Variants of a minibinder against ADP-ribosylation/crystallin J1

The binder covered a mixed surface on ADP-ribosylation/crystallin J1 from Actinomycetes: a helical face and neighbouring loops, where tryptophans, isoleucines and prolines lay among acidic side chains. The binder itself was a helical miniprotein of 76 residues that met this surface with its second and third helices.

Target sequence: MSTRTLWRPTGPEELALVEASGRRAWPPRLPDQPIFYPVLNEDYATRIARDWNVKASGVGYVTRFEVATEFLDRYDVQQAGGETILEYWIPAEDLDELNAHIVGTIEVVAEYR

Starting binder sequence: QNIHLKAIKKAFKKHGLKSYKKMTLYDYLKVKNQIAKDFFKEAKKKGVPKKIRQRYAVKKLKPAIKLLFYLKKHEQ

Modelled complex:
């Protein structure tokens, strides 16, 4: 089974739900949030955690998880500006299937305040 | 009329942003989220079935973000 490492910057509310799942699943998106944005490098996730999550909730976490390429091959990698600004745009309706293709657990690898 | 440019301009106005060239990463994240949300709302108004509204938003977001970075690169 081939996997790809993805990162997601997040706040304490989402992280609490991830922990409640046994670190196995991302929670459903809110009704007006149509897209789940995992990113393809830790540096980009760190910039979002520091620039967005800290401002939004006082703390930003960088998480890391592995997803089967069988799932990810359905989606394009989106490049937004710079060479390392790489992310997936996963429709919220597909998030349950993404969760089913997570290999191992979702790990917190950094915290910023 | 270019729906992608319209969506970009609406998001910039809503967040008080004046310059594509000066758009920061934080500004980009706000604008991207707003454009996606706006296309999702548009899908609801147009009667797009609930089960494919998020996919509609993704489909419309791609050319909008491509245009946004074109504008950022070419603003004087």
């Amino acid at each position: 089974m081939s996997t790809r490492t993805l990162w997601r910057p997040t706040g304490p509310e989402e992280l609490a739900l991830v922990e409640a799942s046994g670190r196995r699943a991302w929670p459903p998106r809110l009704p007006d949030q149509p897209i789940f944005y995992p990113v393809l490098n830790e540096d980009y996730a760190t910039r979002i955690a520091r620039d967005w999550n800290v401002k939004a909730s006082g703390v930003g976490y960088v998480t890391r998880f592995e997803v089967a390429t069988e799932f990810l091959d359905r989606y394009d990698v989106q490049q937004a500006g710079g060479e390392t600004i790489l992310e997936y745009w996963i429709p919220a309706e597909d998030l349950d299937e993404l969760n089913a293709h997570i290999v191992g657990t979702i790990e917190v690898v950094a915290e910023y305040r | 009329q270019n729906i992608h440019l319209k969506a970009i301009k609406k998001a910039f106005k809503k967040h008080g942003l004046k310059s594509y060239k000066k758009m920061t990463l934080y500004d980009y994240l706000k604008v991207k989220n707003q454009i996606a949300k706006d296309f999702f709302k548009e899908a609801k108004k147009k009667g797009v079935p609930k089960k494919i509204r998020q996919r509609y938003a993704v489909k419309k977001l791609k050319p909008a973000i491509k245009l946004l970075f074109y504008l950022k690169k070419h603003e004087q």

Binder helix 2 ran from the target's helical I48 and W52, past E87, to the loop carrying D32 and P34. Helix 3 came back across target E93, P91 and W89 toward A80. Each round made one or two mutations in the best design so far and was compared with it. All structures and changes in binding described here were computed, and none was measured.

1. L61V, in helix 3, reduced predicted binding. The leucine had rested on target W89; valine kept that contact and added target I35, while binder L25 picked up target Y44. These contacts did not explain the loss, although a shorter, β-branched side chain may have fitted less well, and valine is generally less comfortable in a helix.

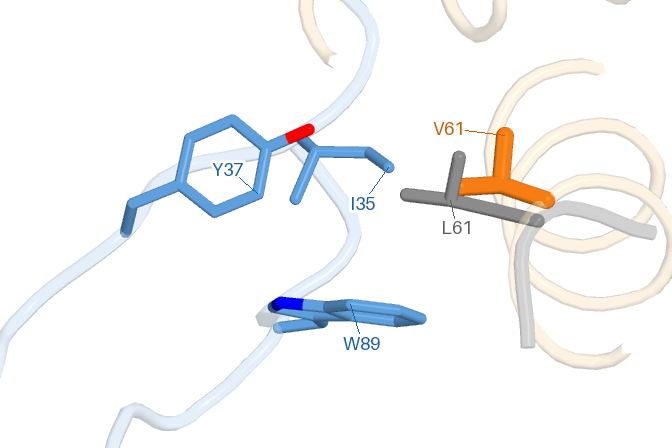
Binder mutation L61V beside target I35, Y37 and W89, with the old side chain in gray, the new one in orange and target residues in blue. These views use one predicted model apiece and draw its polar contacts as dashes; the discussion ignores those that don't recur across predictions.

2. L25I+I65L came out far behind in the prediction. Binder position 25, in helix 2, traded its contact with target R47 for one with Y44, and position 65, in helix 3, stayed against target W89. Both mutations only moved a branch point, so side-chain shape presumably mattered, though the pair could not show at which site.

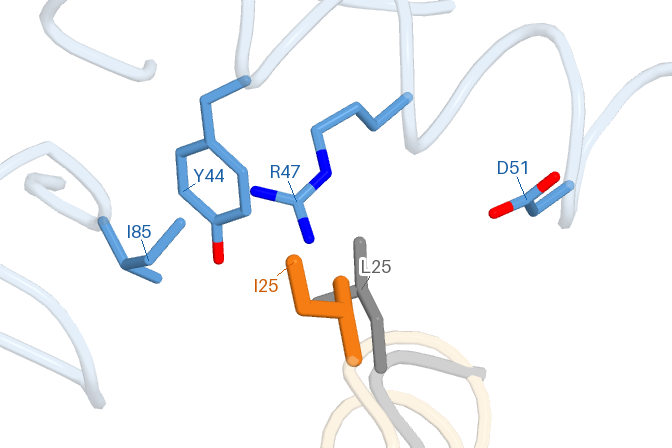
Binder mutation L25I with target Y44, R47, D51 and I85.

3. The calculation disfavored A36G+K37R, both in helix 2. Binder K37 had formed a salt bridge with target D32, whereas arginine merely lay against it. A36 had grazed target P34, I35 and Y37, and glycine brushed only P34. Binder Q54 and R55 gained backbone hydrogen bonds to target E93, but the lost bridge or glycine's loosening of the helix may have outweighed them.

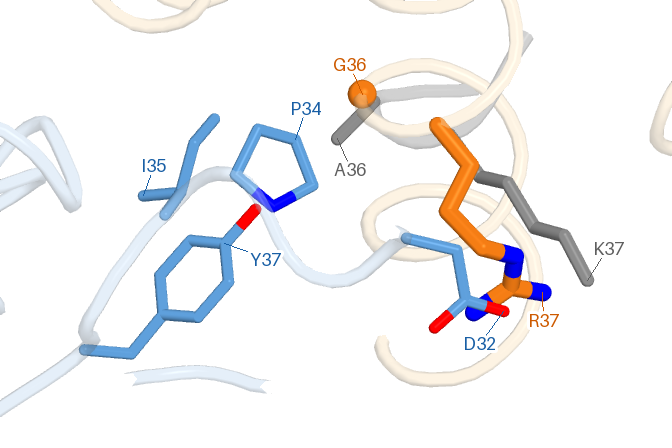
Binder mutations A36G+K37R with target D32, P34, I35 and Y37.

4. At the same positions, A36S+K37Y also reduced predicted binding. Serine settled against target I35, and tyrosine lay on target D32 with no charge to pair with it. This round and the previous one shared the loss of that salt bridge, which suggested that it was useful, but both also removed a helix-friendly alanine.

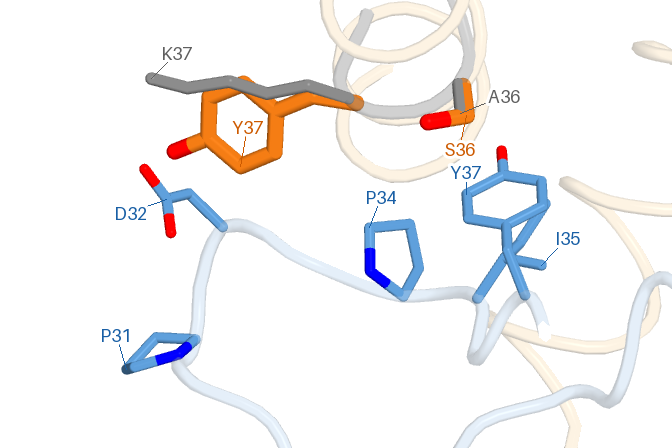
Binder mutations A36S+K37Y with target P31, D32, P34, I35 and Y37.

5. L25K+Y26K was strongly disfavored by the calculation. Binder L25 had leaned on target R47, and Y26 had covered target D51, W52 and K55. The mutant could not be placed reliably on the target, leaving no new contacts to read. Plausibly the lysines gave up nonpolar packing while bringing positive charge close to the target's R47 and K55.

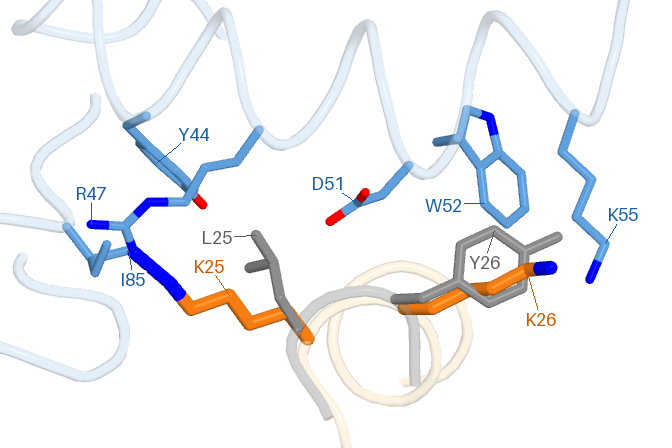
Binder mutations L25K+Y26K with target Y44, R47, D51, W52 and K55.

6. L25Y+R55H came out behind in the prediction. Tyrosine kept the contact with target R47 and spread onto Y44, I48 and I85. In helix 3, histidine touched target P91 but replaced the arginine's salt bridges to target E93 and D94 with hydrogen bonds. A mostly neutral histidine probably suited that acidic spot less well, although the bulky tyrosine could also have carried a cost.

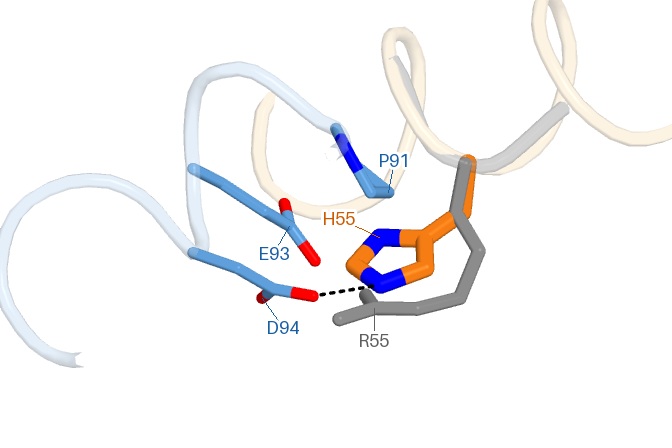
Binder mutation R55H with target P91, E93 and D94.

7. With A57Q+L61F, predicted binding was reduced. Glutamine stayed on target P34, as alanine had, and phenylalanine extended from target W89 to I35 and Y37. Elsewhere, binder Y28 lost its hydrogen bond to target E87, and binder Q54 left target P34 and P91 while gaining a hydrogen bond to the E93 backbone. The added bulk may have nudged neighbouring groups out of position.

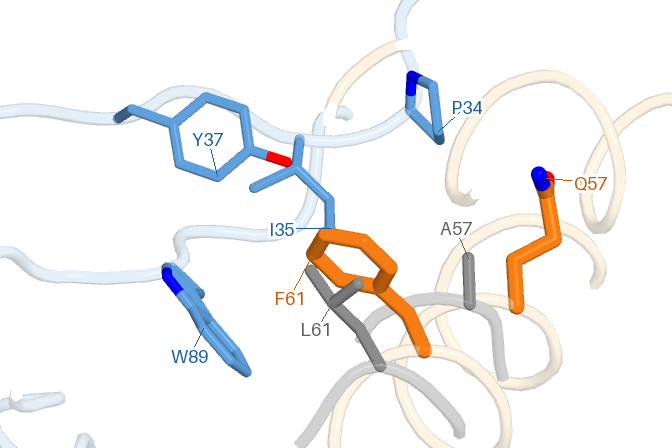
Binder mutations A57Q+L61F with target P34, I35, Y37 and W89.

8. Y26F+L29F, in helix 2, was disfavored by the calculation. Without its hydroxyl, binder residue 26 held on to target W52 but lost D51 and K55. Phenylalanine at 29 kept the leucine's contacts with target I48 and W52 and reached Y44, as did binder L25. Either the tyrosine's polar tip was useful or the ring at 29 fitted less neatly than leucine, or perhaps both.

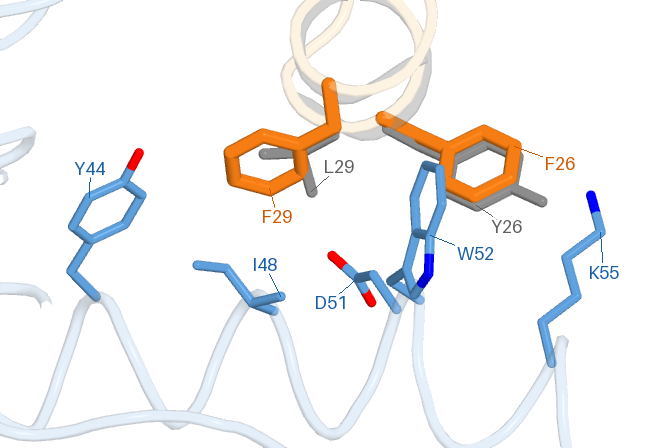
Binder mutations Y26F+L29F with target Y44, I48, D51, W52 and K55.

9. K14E left predicted binding essentially unchanged and was not carried forward. The position lay in binder helix 1, where neither lysine nor glutamate made lasting contact with the target, which probably explained why a charge reversal was tolerated. Binder L25 again picked up target Y44, with no evident benefit.

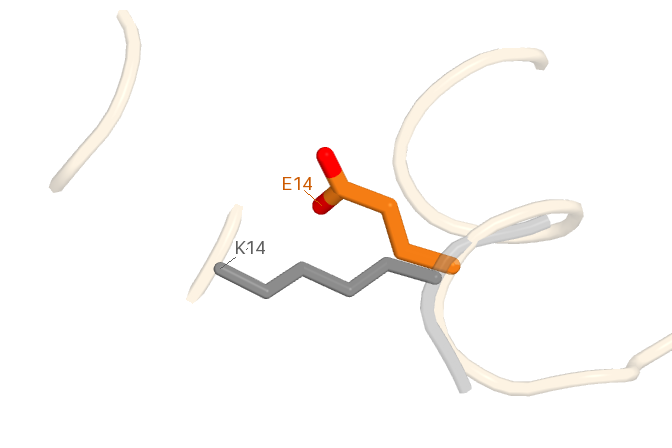
Binder mutation K14E, with no target residue near enough to be drawn.

10. R55K came out about level in the prediction, so the arginine stayed. Lysine preserved the salt bridges to target E93 and D94, still lay against E93 and also touched P91. Set beside the histidine of round 6, this suggested that a positive charge mattered more here than the particular group carrying it.

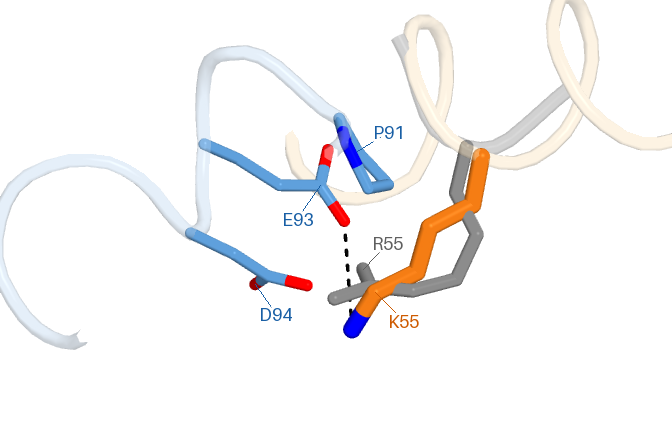
Binder mutation R55K with target P91, E93 and D94.

11. K32D+A57L sharply reduced predicted binding. Binder K32, in helix 2, had lain along target Y37 and paired with target E87, while A57 had sat on target P34. No dependable bound arrangement emerged for the mutant. Aspartate would be expected to turn the attraction to E87 into repulsion, though crowding by the leucine could not be excluded.

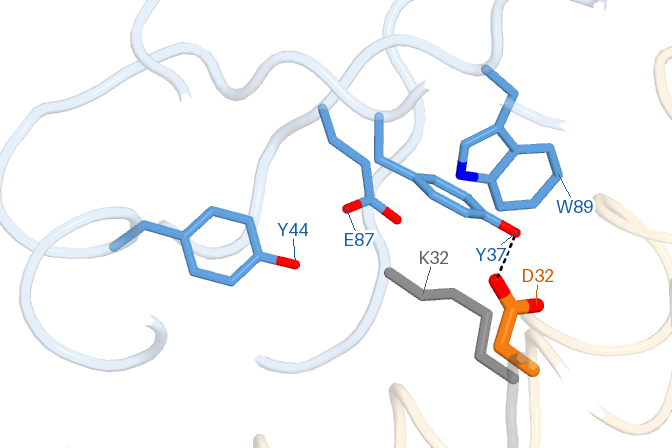
Binder mutation K32D with target Y37, Y44, E87 and W89.

12. F40K+K44V, both in helix 2, came out far ahead in the prediction and became the best design so far. Phenylalanine had simply rested on target P34; lysine kept that contact and added a hydrogen bond to the backbone of target P31. A long side chain with a polar tip seemed well matched to a loop offering both proline rings and backbone carbonyls. Elsewhere, binder L25 met target Y44, binder A36 closed onto target I35, and binder Q54 gained a backbone hydrogen bond to target E93. Binder position 44 had no persistent target contact before or after, but neither mutation was tried alone, so the gain belonged to the pair.

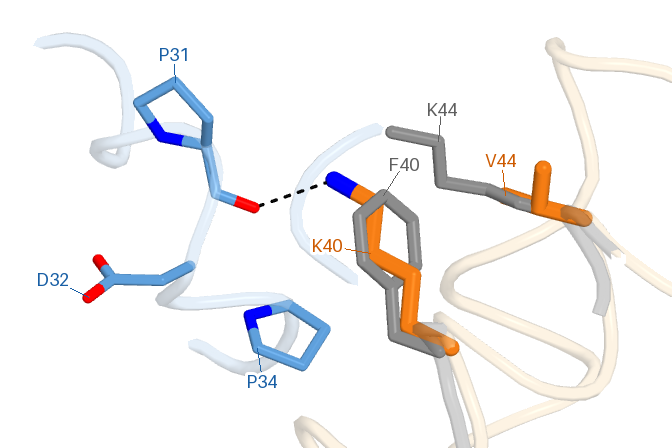
Binder mutations F40K+K44V with target P31, D32 and P34.

13. On this new background, K62W in helix 3 was disfavored by the calculation. The lysine had lain against target W89 while forming a salt bridge with target D76. Tryptophan kept only the W89 contact, and binder Y28 lost its hydrogen bond to target E87. The extra aromatic surface apparently did not make up for the missing charge pair.

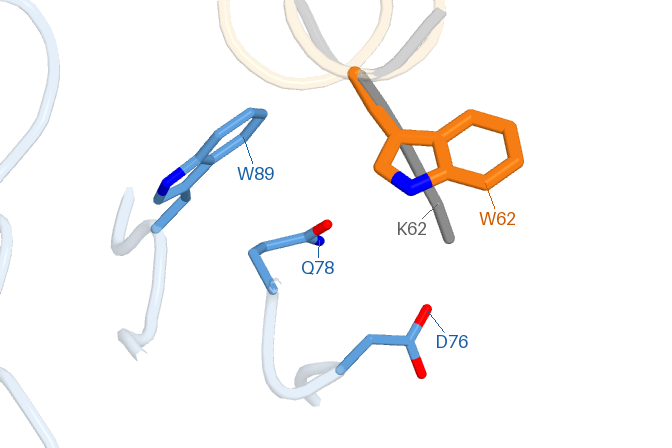
Binder mutation K62W with target D76, Q78 and W89.

14. Predicted binding was greatly reduced by L29E+K51A. Binder L29 had nestled against target I48 and W52, whereas glutamate scarcely reached I48. Binder K40, Q54 and V58 also lost their packing against target P34, P91 and W89 respectively, though binder A36 gained P34. Position 51, in a binder loop, only skimmed target E93 in either form, so the likelier cause was a charge placed on a hydrophobic patch.

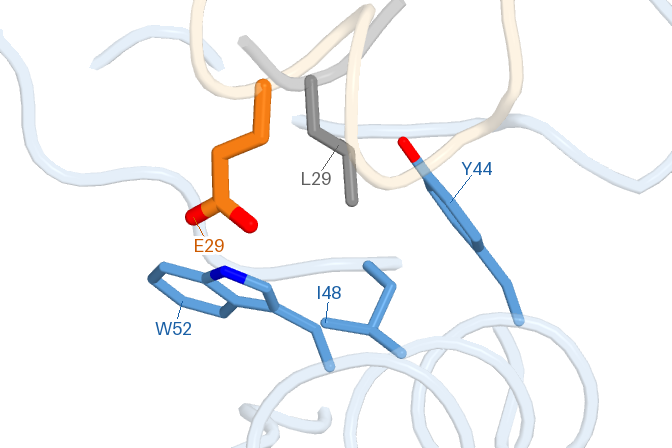
Binder mutation L29E with target Y44, I48 and W52.

15. Y28F+L61M was neither favored nor disfavored by the calculation, and was not kept. Phenylalanine stayed on target A80 but gave up the tyrosine's hydrogen bond to target E87; methionine retained target W89 and added I35. Binder A36 gained target P34, and binder L25 left target Y44. Unless opposing effects cancelled, the hydrogen bond was dispensable, and flexible methionine stood in for leucine more easily than valine had.

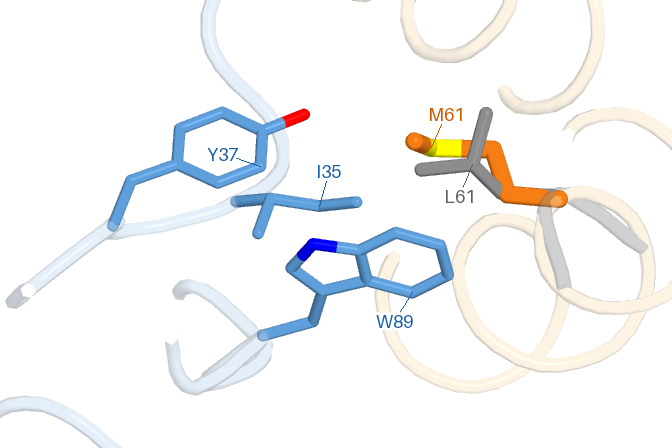
Binder mutation L61M with target I35, Y37 and W89.

16. K40L+R55P fell far behind in the prediction. Leucine lay against target D32 and P34 but could not make the lysine's hydrogen bond to the P31 backbone. Proline still touched target P91 and E93, yet lost the salt bridges to E93 and D94 and the backbone hydrogen bond to E93. Binder Q54 lost its own bond to E93, and binder A36 left target I35. Both mutations removed polar contacts, and proline may also have distorted helix 3.

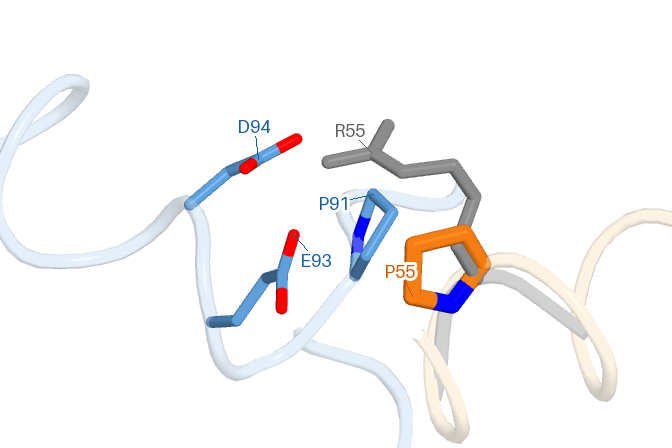
Binder mutation R55P with target P91, E93 and D94.

17. K32R improved predicted binding and was carried forward. Like lysine, arginine lay along target Y37 and formed a salt bridge with target E87; the only new contact was binder Y28 settling against E87. The contacts thus explained little, but the broad, flat guanidinium group may have fitted better between an aromatic ring and a carboxylate.

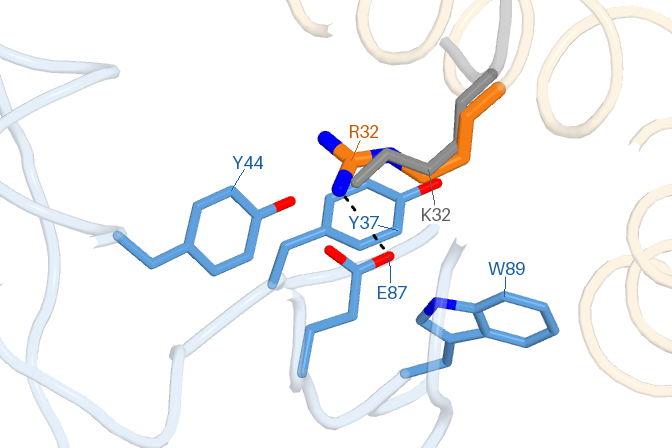
Binder mutation K32R with target Y37, Y44, E87 and W89.

The best design of the series carried K32R+F40K+K44V. It came out far ahead of the starting design in the prediction, and its interface was modelled with confidence.

Final binder sequence: QNIHLKAIKKAFKKHGLKSYKKMTLYDYLKVRNQIAKDFKKEAVKKGVPKKIRQRYAVKKLKPAIKLLFYLKKHEQ

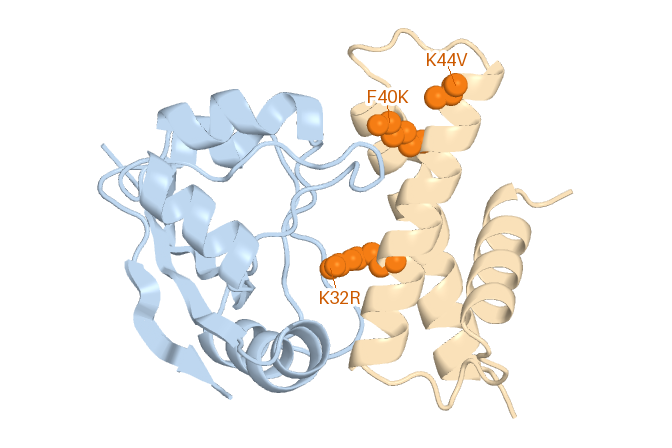
The final complex, with the target in pale blue, the binder in pale orange and the side chains that differ from the start as orange spheres.

Overall, the predictions favored a binder that met the target's acidic residues with long, positively charged side chains: R32 against target E87, K37 against target D32, arginine or lysine at 55 against target E93 and D94, and K62 against target D76. The choice of base depended on the site, since arginine came out ahead of lysine at 32, tied at 55 and lost the salt bridge at 37. Beside the target's P31 and P34, the calculation preferred a lysine at binder position 40 that could reach the backbone, in combination with V44.

Among these charges, the predictions favored hydrophobic side chains of the proper shape. Binder L25, Y26 and L29 covered the target helix bearing R47, I48 and W52, while binder V58, I65 and leucine or methionine at 61 gathered around target W89. Binder Q54 and F69 flanked that group but were never varied. The things to avoid, inferred mostly from paired mutations, were charges at binder positions 25, 26 and 29, an acid at 32, proline at 55, valine at 61 and the loss of a salt bridge. Larger aromatic rings at 25, 29 and 61 touched more of the target, yet every variant carrying one came out behind in the prediction.